User: The target is a halobacterial output domain-containing protein from Halobacteria, possibly just one domain of it. The site spans a helical stretch, a neighbouring strand and the loop between them.

Target sequence: MKYEIAADERVSEAVLESVSSFESTAITDLPLLYETIEPDSLEAILTSHADICVSFVYSNSRIEIYDDEFLVVEVT

Starting antibody Fv: VH: EVQLVESGAEVKKPGSSVKVSCKASGYISTDSIMHWVRQAPGQGLEWMGGIGYQFGLEYYAQKFQGRVTITADESTSTAYMELSSLRSEDTAVYYCARIQKTDGSIEWVWGQGTTVTVSS VL: QSALTQPASVSGSLGQSVTISCTGTSSKKAGFPWTSWYQQHPGKAPNLMIYEDHRQSGVSNRFSGSKSGNTASLTISGLQAEDEADYYCSSYVSNFIWVFGGGTKLTVL

Predicted complex (target, then binder):
Amino acid sequence: MKYEIAADERVSEAVLESVSSFESTAITDLPLLYETIEPDSLEAILTSHADICVSFVYSNSRIEIYDDEFLVVEVT
Amino acid sequence: EVQLVESGAEVKKPGSSVKVSCKASGYISTDSIMHWVRQAPGQGLEWMGGIGYQFGLEYYAQKFQGRVTITADESTSTAYMELSSLRSEDTAVYYCARIQKTDGSIEWVWGQGTTVTVSS
Amino acid sequence: QSALTQPASVSGSLGQSVTISCTGTSSKKAGFPWTSWYQQHPGKAPNLMIYEDHRQSGVSNRFSGSKSGNTASLTISGLQAEDEADYYCSSYVSNFIWVFGGGTKLTVL
Repeated sequence: MKYEIAADERVSEAVLESVSSFESTAITDLPLLYETIEPDSLEAILTSHADICVSFVYSNSRIEIYDDEFLVVEVT
Repeated sequence: EVQLVESGAEVKKPGSSVKVSCKASGYISTDSIMHWVRQAPGQGLEWMGGIGYQFGLEYYAQKFQGRVTITADESTSTAYMELSSLRSEDTAVYYCARIQKTDGSIEWVWGQGTTVTVSS
Repeated sequence: QSALTQPASVSGSLGQSVTISCTGTSSKKAGFPWTSWYQQHPGKAPNLMIYEDHRQSGVSNRFSGSKSGNTASLTISGLQAEDEADYYCSSYVSNFIWVFGGGTKLTVL
């Protein structure tokens, strides 16, 4: 599943929205994202525009985030 | 004092994979990242990616995304870099490196380098 | 695509001074962070010479670093034959991203 990140959307919000959609699970029923990654650190890394990909597991999905442009959600 | 020891040189065919190991002594830091950097003959240094142990994060230069996998084994203090679908232009020396902080200064500690030669 | 730009080569005579520039882009970041400077002799791993404004232990005081705006500079005074090497600037961005300049070959005449 590919998810385009809106210009005014935080990367952490995009992770929550995309995982909620992919797993068919309400955001309130997902694990706390902070327990997996600190959201402000994630934002700082990915808005640097250094042509970087960050990859991690959150909930039941693997997340790959390409700068602040888009992310991909896949089964673990 | 941190030391990084890499695995031995490798000769590979195009289309195969290589996995380089990097064993660290005393690499316990909550904000430490093990980085992988390569240098092709006569070329500059090229950052490939890294692994941060505190949040299980993997960082990749997009140029290598899909071909490089960086992992770590905390029990053996060893990091790994695997590069797949090798091409002749992947011939390079592959370094692991990390930051070590001491008394208001920092030091980048480098492995000795692993030569990977890709030829038919 | 943020990059650190260095001249491809510089040269100087024995006993003189040279300066190697390293210019960054600041497209998404406030300010230009301090750089590190590495010396690399053929067949060897890079050796950290200067981190920000701090000379590493065992590094001659002939080596000094400075910064003005988006340009960092390495100055080597009293050039000696063993200073002939490749020099890289680097920057550690957002505590996670390591960026290198293309390198500068120093020739001692």

How do they meet?

Reply: The structures and every effect on binding are computed, reflecting a model's assessment of the interface rather than a measurement. Numbering is sequential along each chain; binder residues carry VH or VL, and the rest are the target's.

VH E58, VH Y60 and VH Q62 form backbone hydrogen bonds with target S55, C53 and D51, respectively. Nearby, side chains from CDR-H2 and CDR-L3 cover hydrophobic target residues, including I37, I45, I52 and V54.

User: What does VH Y59R do?

Reply: VH Y59, in CDR-H2, rests against target I45 and V54. With arginine, predicted binding is much weaker than for the starting design, and no reliable pose emerges. A charged group probably suits this nonpolar patch poorly.

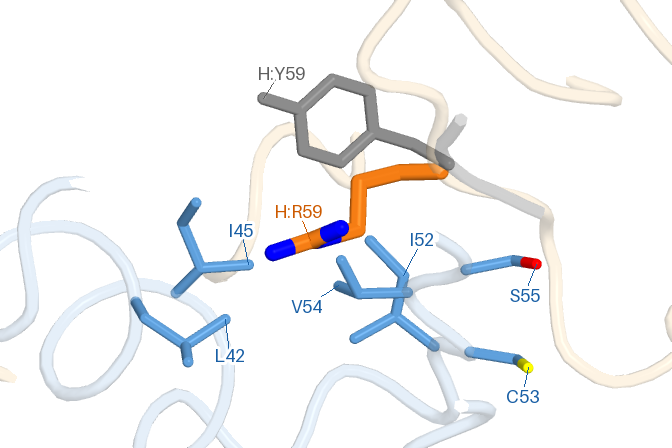
VH Y59R overlaid on the earlier pose near target I45 and V54, with the old side chain gray, the new one orange and target residues blue. These views use one predicted model apiece and draw its polar contacts as dashes; some don't hold up in repeat predictions, and the text doesn't count them.

User: And VL S94G?

Reply: This CDR-L3 serine only grazes target A44. Predicted affinity falls sharply, and the mutant cannot be placed with confidence. So slight a contact hardly explains that, though glycine may loosen the loop.

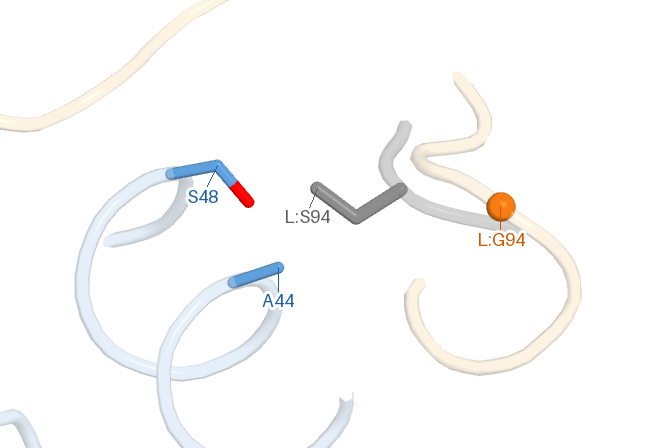
VL S94G beside target A44 and S48.

User: What about VH F55T + VH E58T + VL K28F?

Reply: In CDR-H2, VH F55 brushes target T36 and VH E58 pairs with S55. VL K28, in CDR-L1, hydrogen-bonds to H49 and forms a salt bridge with D68. Predicted binding is greatly reduced, with no dependable pose. Phenylalanine cannot keep the lysine's polar bonds, but any of the substitutions could be responsible.

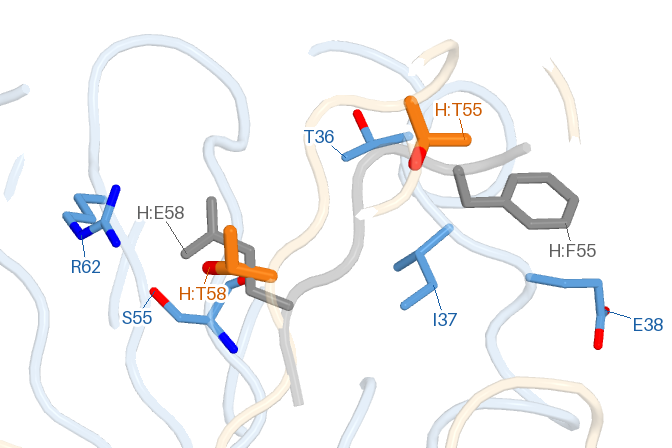
VH E58T and VH F55T near target T36, S55 and R62.

User: How does VH G56I + VH Y59W + VL K28R fare?

Reply: VH G56 lightly contacts target S55 and F56, VH Y59 covers I45 and V54, and VL K28 engages H49 and D68. Predicted binding is weaker, and the pose is uncertain. Aromatic character and charge are retained, so added bulk may be the difficulty.

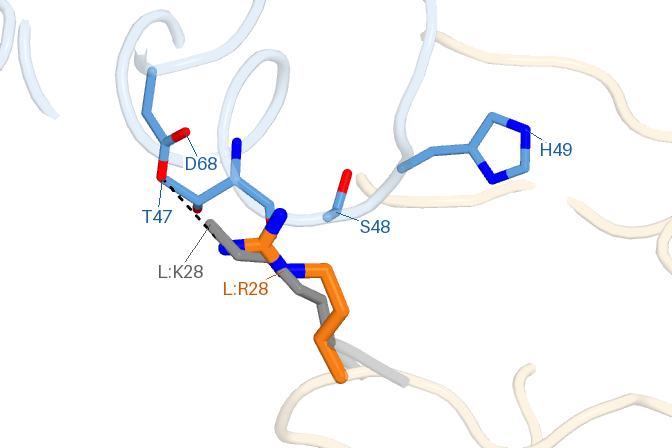
VL K28R beside target H49 and D68.

User: And VH G56L + VH L57H + VH Y59V?

Reply: Between VH G56, near target S55, and VH Y59, on I45 and V54, VH L57 lies against I37 and F56. Predicted affinity drops steeply, and no convincing complex forms. Together the substitutions probably spoil the fit of CDR-H2 to this hydrophobic surface.

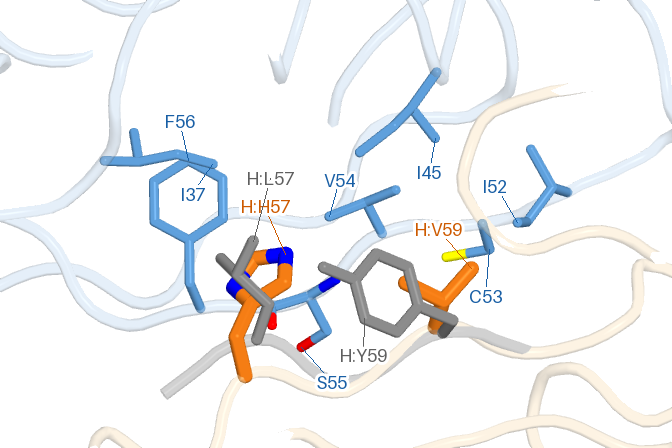
VH L57H and VH Y59V overlaid on the earlier pose near target I37, I45, V54 and F56.

User: What happens with VL T35I?

Reply: VL T35, in CDR-L1, has no consistent contact with the target. Predicted binding is improved, and this mutant becomes the working design. Isoleucine makes no lasting contact either, so contacts do not explain the gain; it may help support the loops from within the antibody.

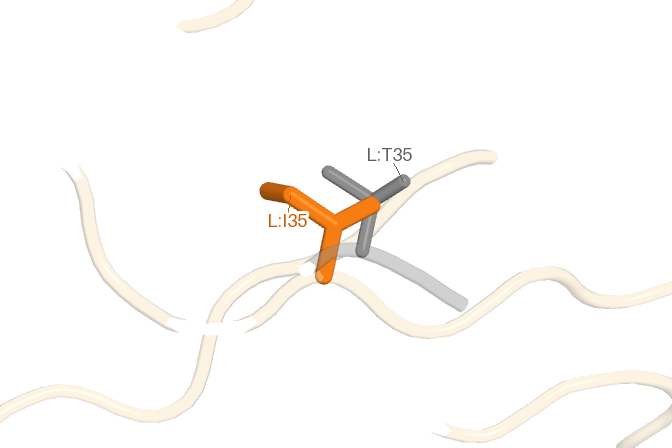
VL T35I, with no target residue close enough to draw.

User: What does VL F32Y do on that background?

Reply: This CDR-L1 phenylalanine also lacks a steady target partner. Predicted binding is far weaker than for the working design, and the pose is unresolved. Only a hydroxyl is added, and the contacts offer no explanation.

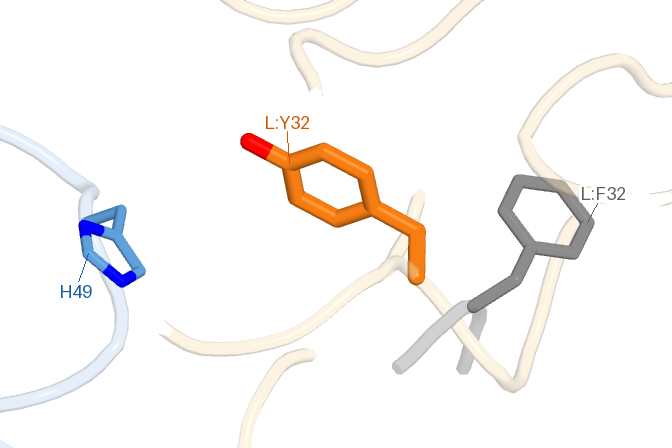
VL F32Y near target H49.

User: How about VH G56V + VH L57H + VL F96Y?

Reply: VH G56 skims target S55 and F56, VH L57 meets I37 and F56, and VL F96, in CDR-L3, leans on I45. Predicted affinity falls a long way, leaving no trustworthy pose. Extra polarity at hydrophobic contacts could contribute, as could losing glycine's backbone freedom.

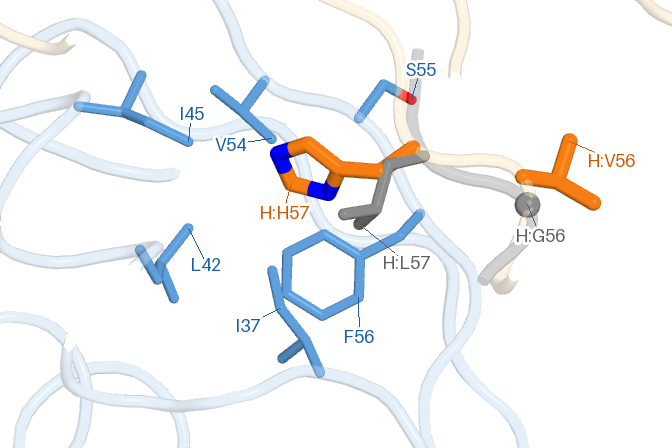
VH L57H and VH G56V overlaid on the earlier pose near target I37, S55 and F56.

User: And VL V93N?

Reply: VL V93, in CDR-L3, just reaches target S48. Predicted binding is reduced. Asparagine brushes S48 and H49 without gaining a hydrogen bond, so its amide may shed water for little return.

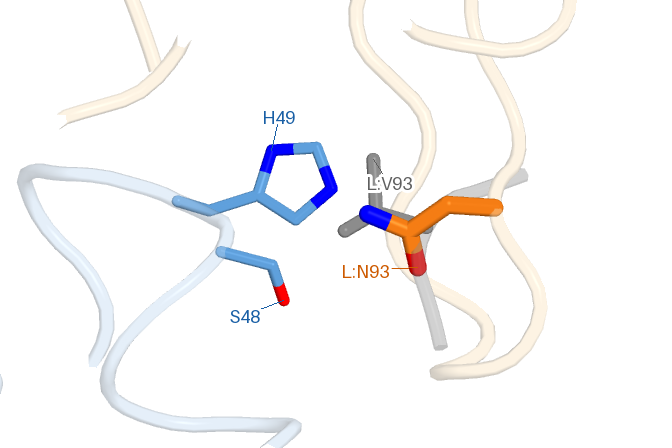
VL V93N beside target S48 and H49.

User: What about VL I97V?

Reply: This CDR-L3 isoleucine nestles among target I45, A50 and I52. The mutant shows a large loss of predicted affinity and has no reliable placement. Valine is just one carbon smaller, which suggests that this pose needs the hydrophobic space closely filled.

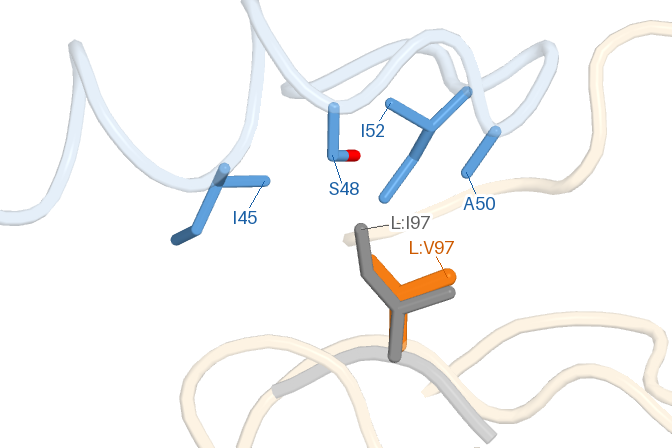
VL I97V among target I45, A50 and I52.

User: How does VL F96M do?

Reply: The VL F96 ring sits on target I45. With methionine, predicted binding is weaker. The contact with I45 survives, but a flexible chain probably covers it less well than a flat, rigid ring.

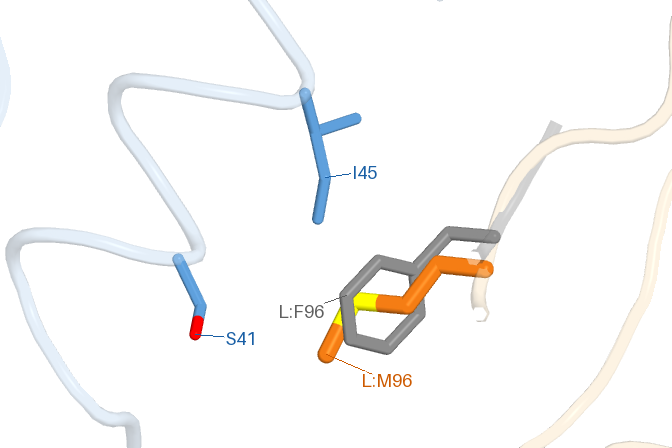
VL F96M beside target S41 and I45.

User: And VH E58L + VL F32Y + VL N95I?

Reply: In the working design, VH E58 lies against target S55, pairs with its backbone and forms a salt bridge with R62. Neither VL F32 nor VL N95, in CDR-L3, has a steady target contact. Predicted binding is much stronger, and this becomes the working design, with VL T35I retained.

The pose shifts. VH L58 keeps the backbone bond but not the salt bridge, while VL Y32 and VL I95 make no consistent contact. VH F55 gains a backbone pairing with target V57, the VH G56 backbone hydrogen-bonds to R62, and VH Y60 settles against C53. VH L57 eases off I37 and F56, and VH Q62 leaves Y66.

Longer pairing along the target strand may explain the gain. No single substitution can take the credit, and VL F32Y alone sharply reduces predicted binding, so context appears to matter.

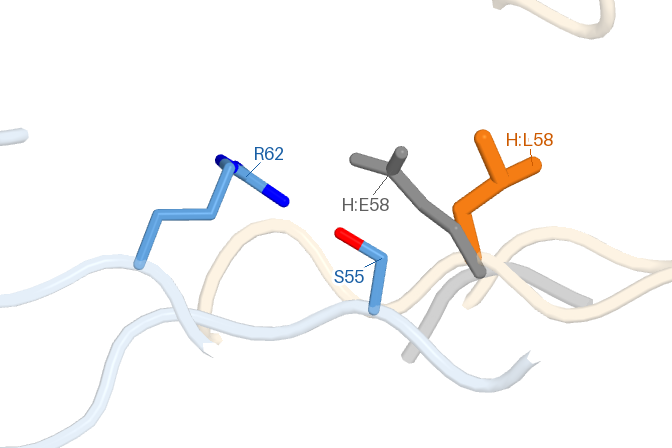
VH E58L beside target S55 and R62.

User: What does VH L57V do from there?

Reply: VH L57 now only skims target I37, V54, S55 and F56. Predicted affinity falls sharply. Valine presses against I37 and F56, and VL V99 reaches H49, but the hydrogen bonds from VH F55 to V57, VH G56 to R62 and VL W98 to S48 disappear. Seating the shorter, branched side chain may pull those partners out of alignment.

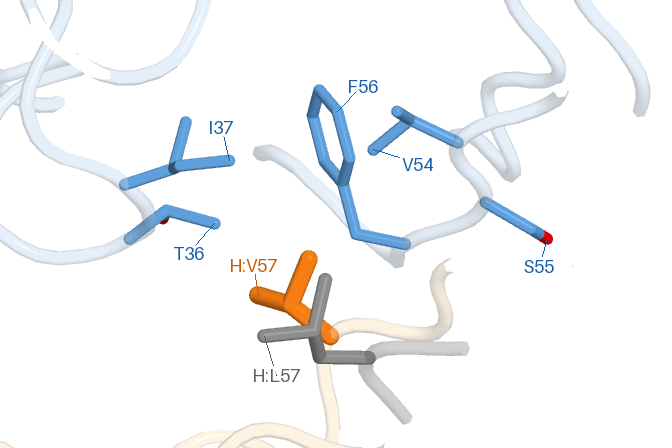
VH L57V near target I37, V54, S55 and F56.

User: And VL F96K?

Reply: VL F96 now covers target S41 and I45. Predicted binding is greatly reduced. Lysine finds no stable contact, VL V93 leaves S41, and VL W98 loses its hold on I45 and its hydrogen bond to S48. New contacts from VH Q65 to Y66 and VL I97 to I45 do not compensate. A charge here probably unsettles CDR-L3 on the helix.

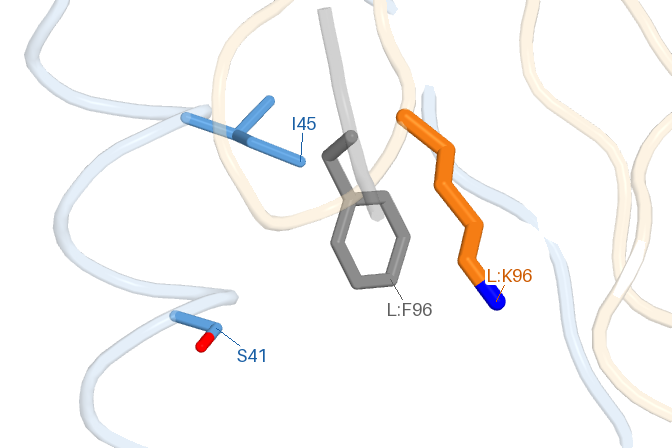
VL F96K beside target S41 and I45.

User: What about VH G52D + VH L57V + VL S94G?

Reply: VH G52, in CDR-H2, has no steady target partner, VH L57 grazes I37 and the strand, and VL S94 brushes E38 and S41. Predicted binding is weaker.

VH D52 and VL G94 make no lasting contact. VH V57 again settles on I37 and F56 while the bonds to target V57 and R62 vanish; VH Q62 regains Y66, and VL V93 leaves S41. The repeated pattern points to the valine, though the contacts do not explain why the loss is smaller than with VH L57V alone.

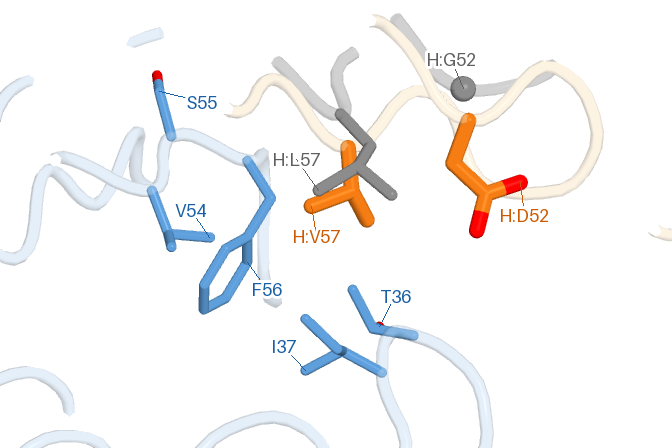
VH L57V and VH G52D near target T36, I37 and F56.

User: How does VH S105E fare?

Reply: This CDR-H3 serine has no regular contact with the target. Predicted binding is essentially unchanged, so the working design keeps serine. Glutamate finds no partner either, which probably explains why it is tolerated.

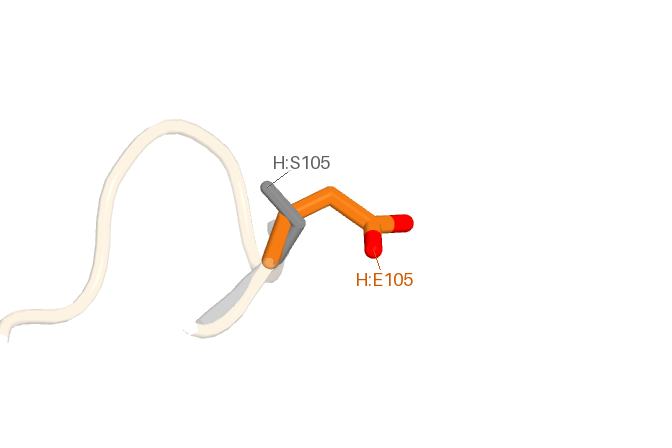
VH S105E, with no target residue close enough to draw.

User: And VH F55T + VL K29F + VL F96A?

Reply: VH F55 rests on target E35 and T36 and pairs with V57. VL K29, in CDR-L1, hydrogen-bonds to the E9 backbone and lies against T47, while VL F96 covers S41 and I45. Predicted affinity drops steeply.

The pose moves: VH T55 has no steady contact, VL F29 merely grazes S48, and VL A96 keeps only I45. VH L57 returns to I37 and F56, and VH Q62 to Y66, but VH G56 loses R62, VH Y60 no longer rests on C53, and VL V93 leaves S41. Several anchors probably weaken together, and their shares cannot be separated.

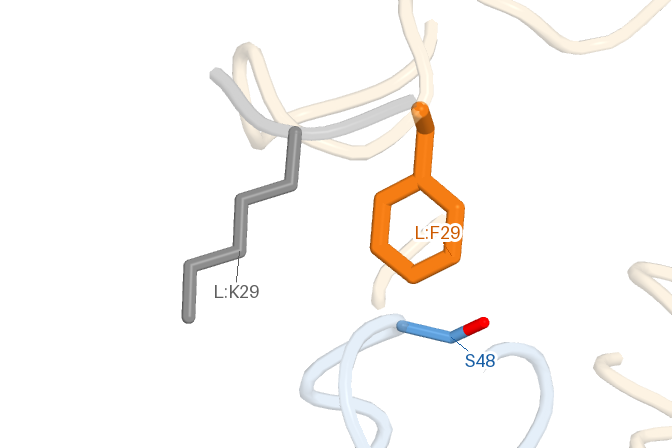
VL K29F near target S48, with the old binder overlaid on the new pose.

User: Which design comes out best overall?

Reply: It is VH E58L + VL F32Y + VL T35I + VL N95I, with a confidently modelled interface and much stronger predicted binding than the start.

Final design: VH: EVQLVESGAEVKKPGSSVKVSCKASGYISTDSIMHWVRQAPGQGLEWMGGIGYQFGLLYYAQKFQGRVTITADESTSTAYMELSSLRSEDTAVYYCARIQKTDGSIEWVWGQGTTVTVSS VL: QSALTQPASVSGSLGQSVTISCTGTSSKKAGYPWISWYQQHPGKAPNLMIYEDHRQSGVSNRFSGSKSGNTASLTISGLQAEDEADYYCSSYVSIFIWVFGGGTKLTVL

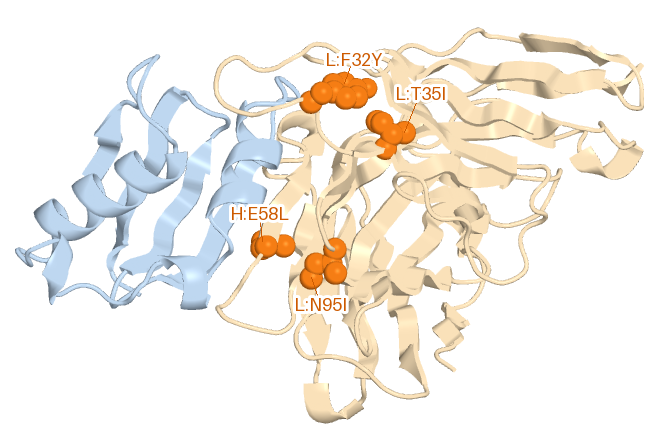
The whole final complex, with the target pale blue, the binder pale orange and side chains that differ from the start as orange spheres.

User: What does this target want from a binder?

Reply: The predictions favor backbone pairing along the target strand: VH F55 with V57, VH L58 with S55, VH Y60 with C53 and VH Q62 with D51, supported by the VH G56 backbone bond to R62. Around it, they favor aromatic rings, with VH W47 on I52, VH F55 on E35 and T36, and VH Y59 on V54. Leucine is preferred at VH 57. Glycine appears suitable at VH 56, although its replacements occur only in combinations.

On the helical side, they favor a hydrophobic CDR-L3: VL V93 on S41, VL F96 on S41 and I45, and VL W98 across A44, I45 and I52 with a hydrogen bond to S48. VL K29 adds a polar link to the E9 backbone.

They disfavor positive charge at VH 59 or VL 96, valine at VH 57 and, at least in the earlier pose, valine at VL 97 or glycine at VL 94. Closer local packing appears to be a poor trade when it costs hydrogen bonds along the strand.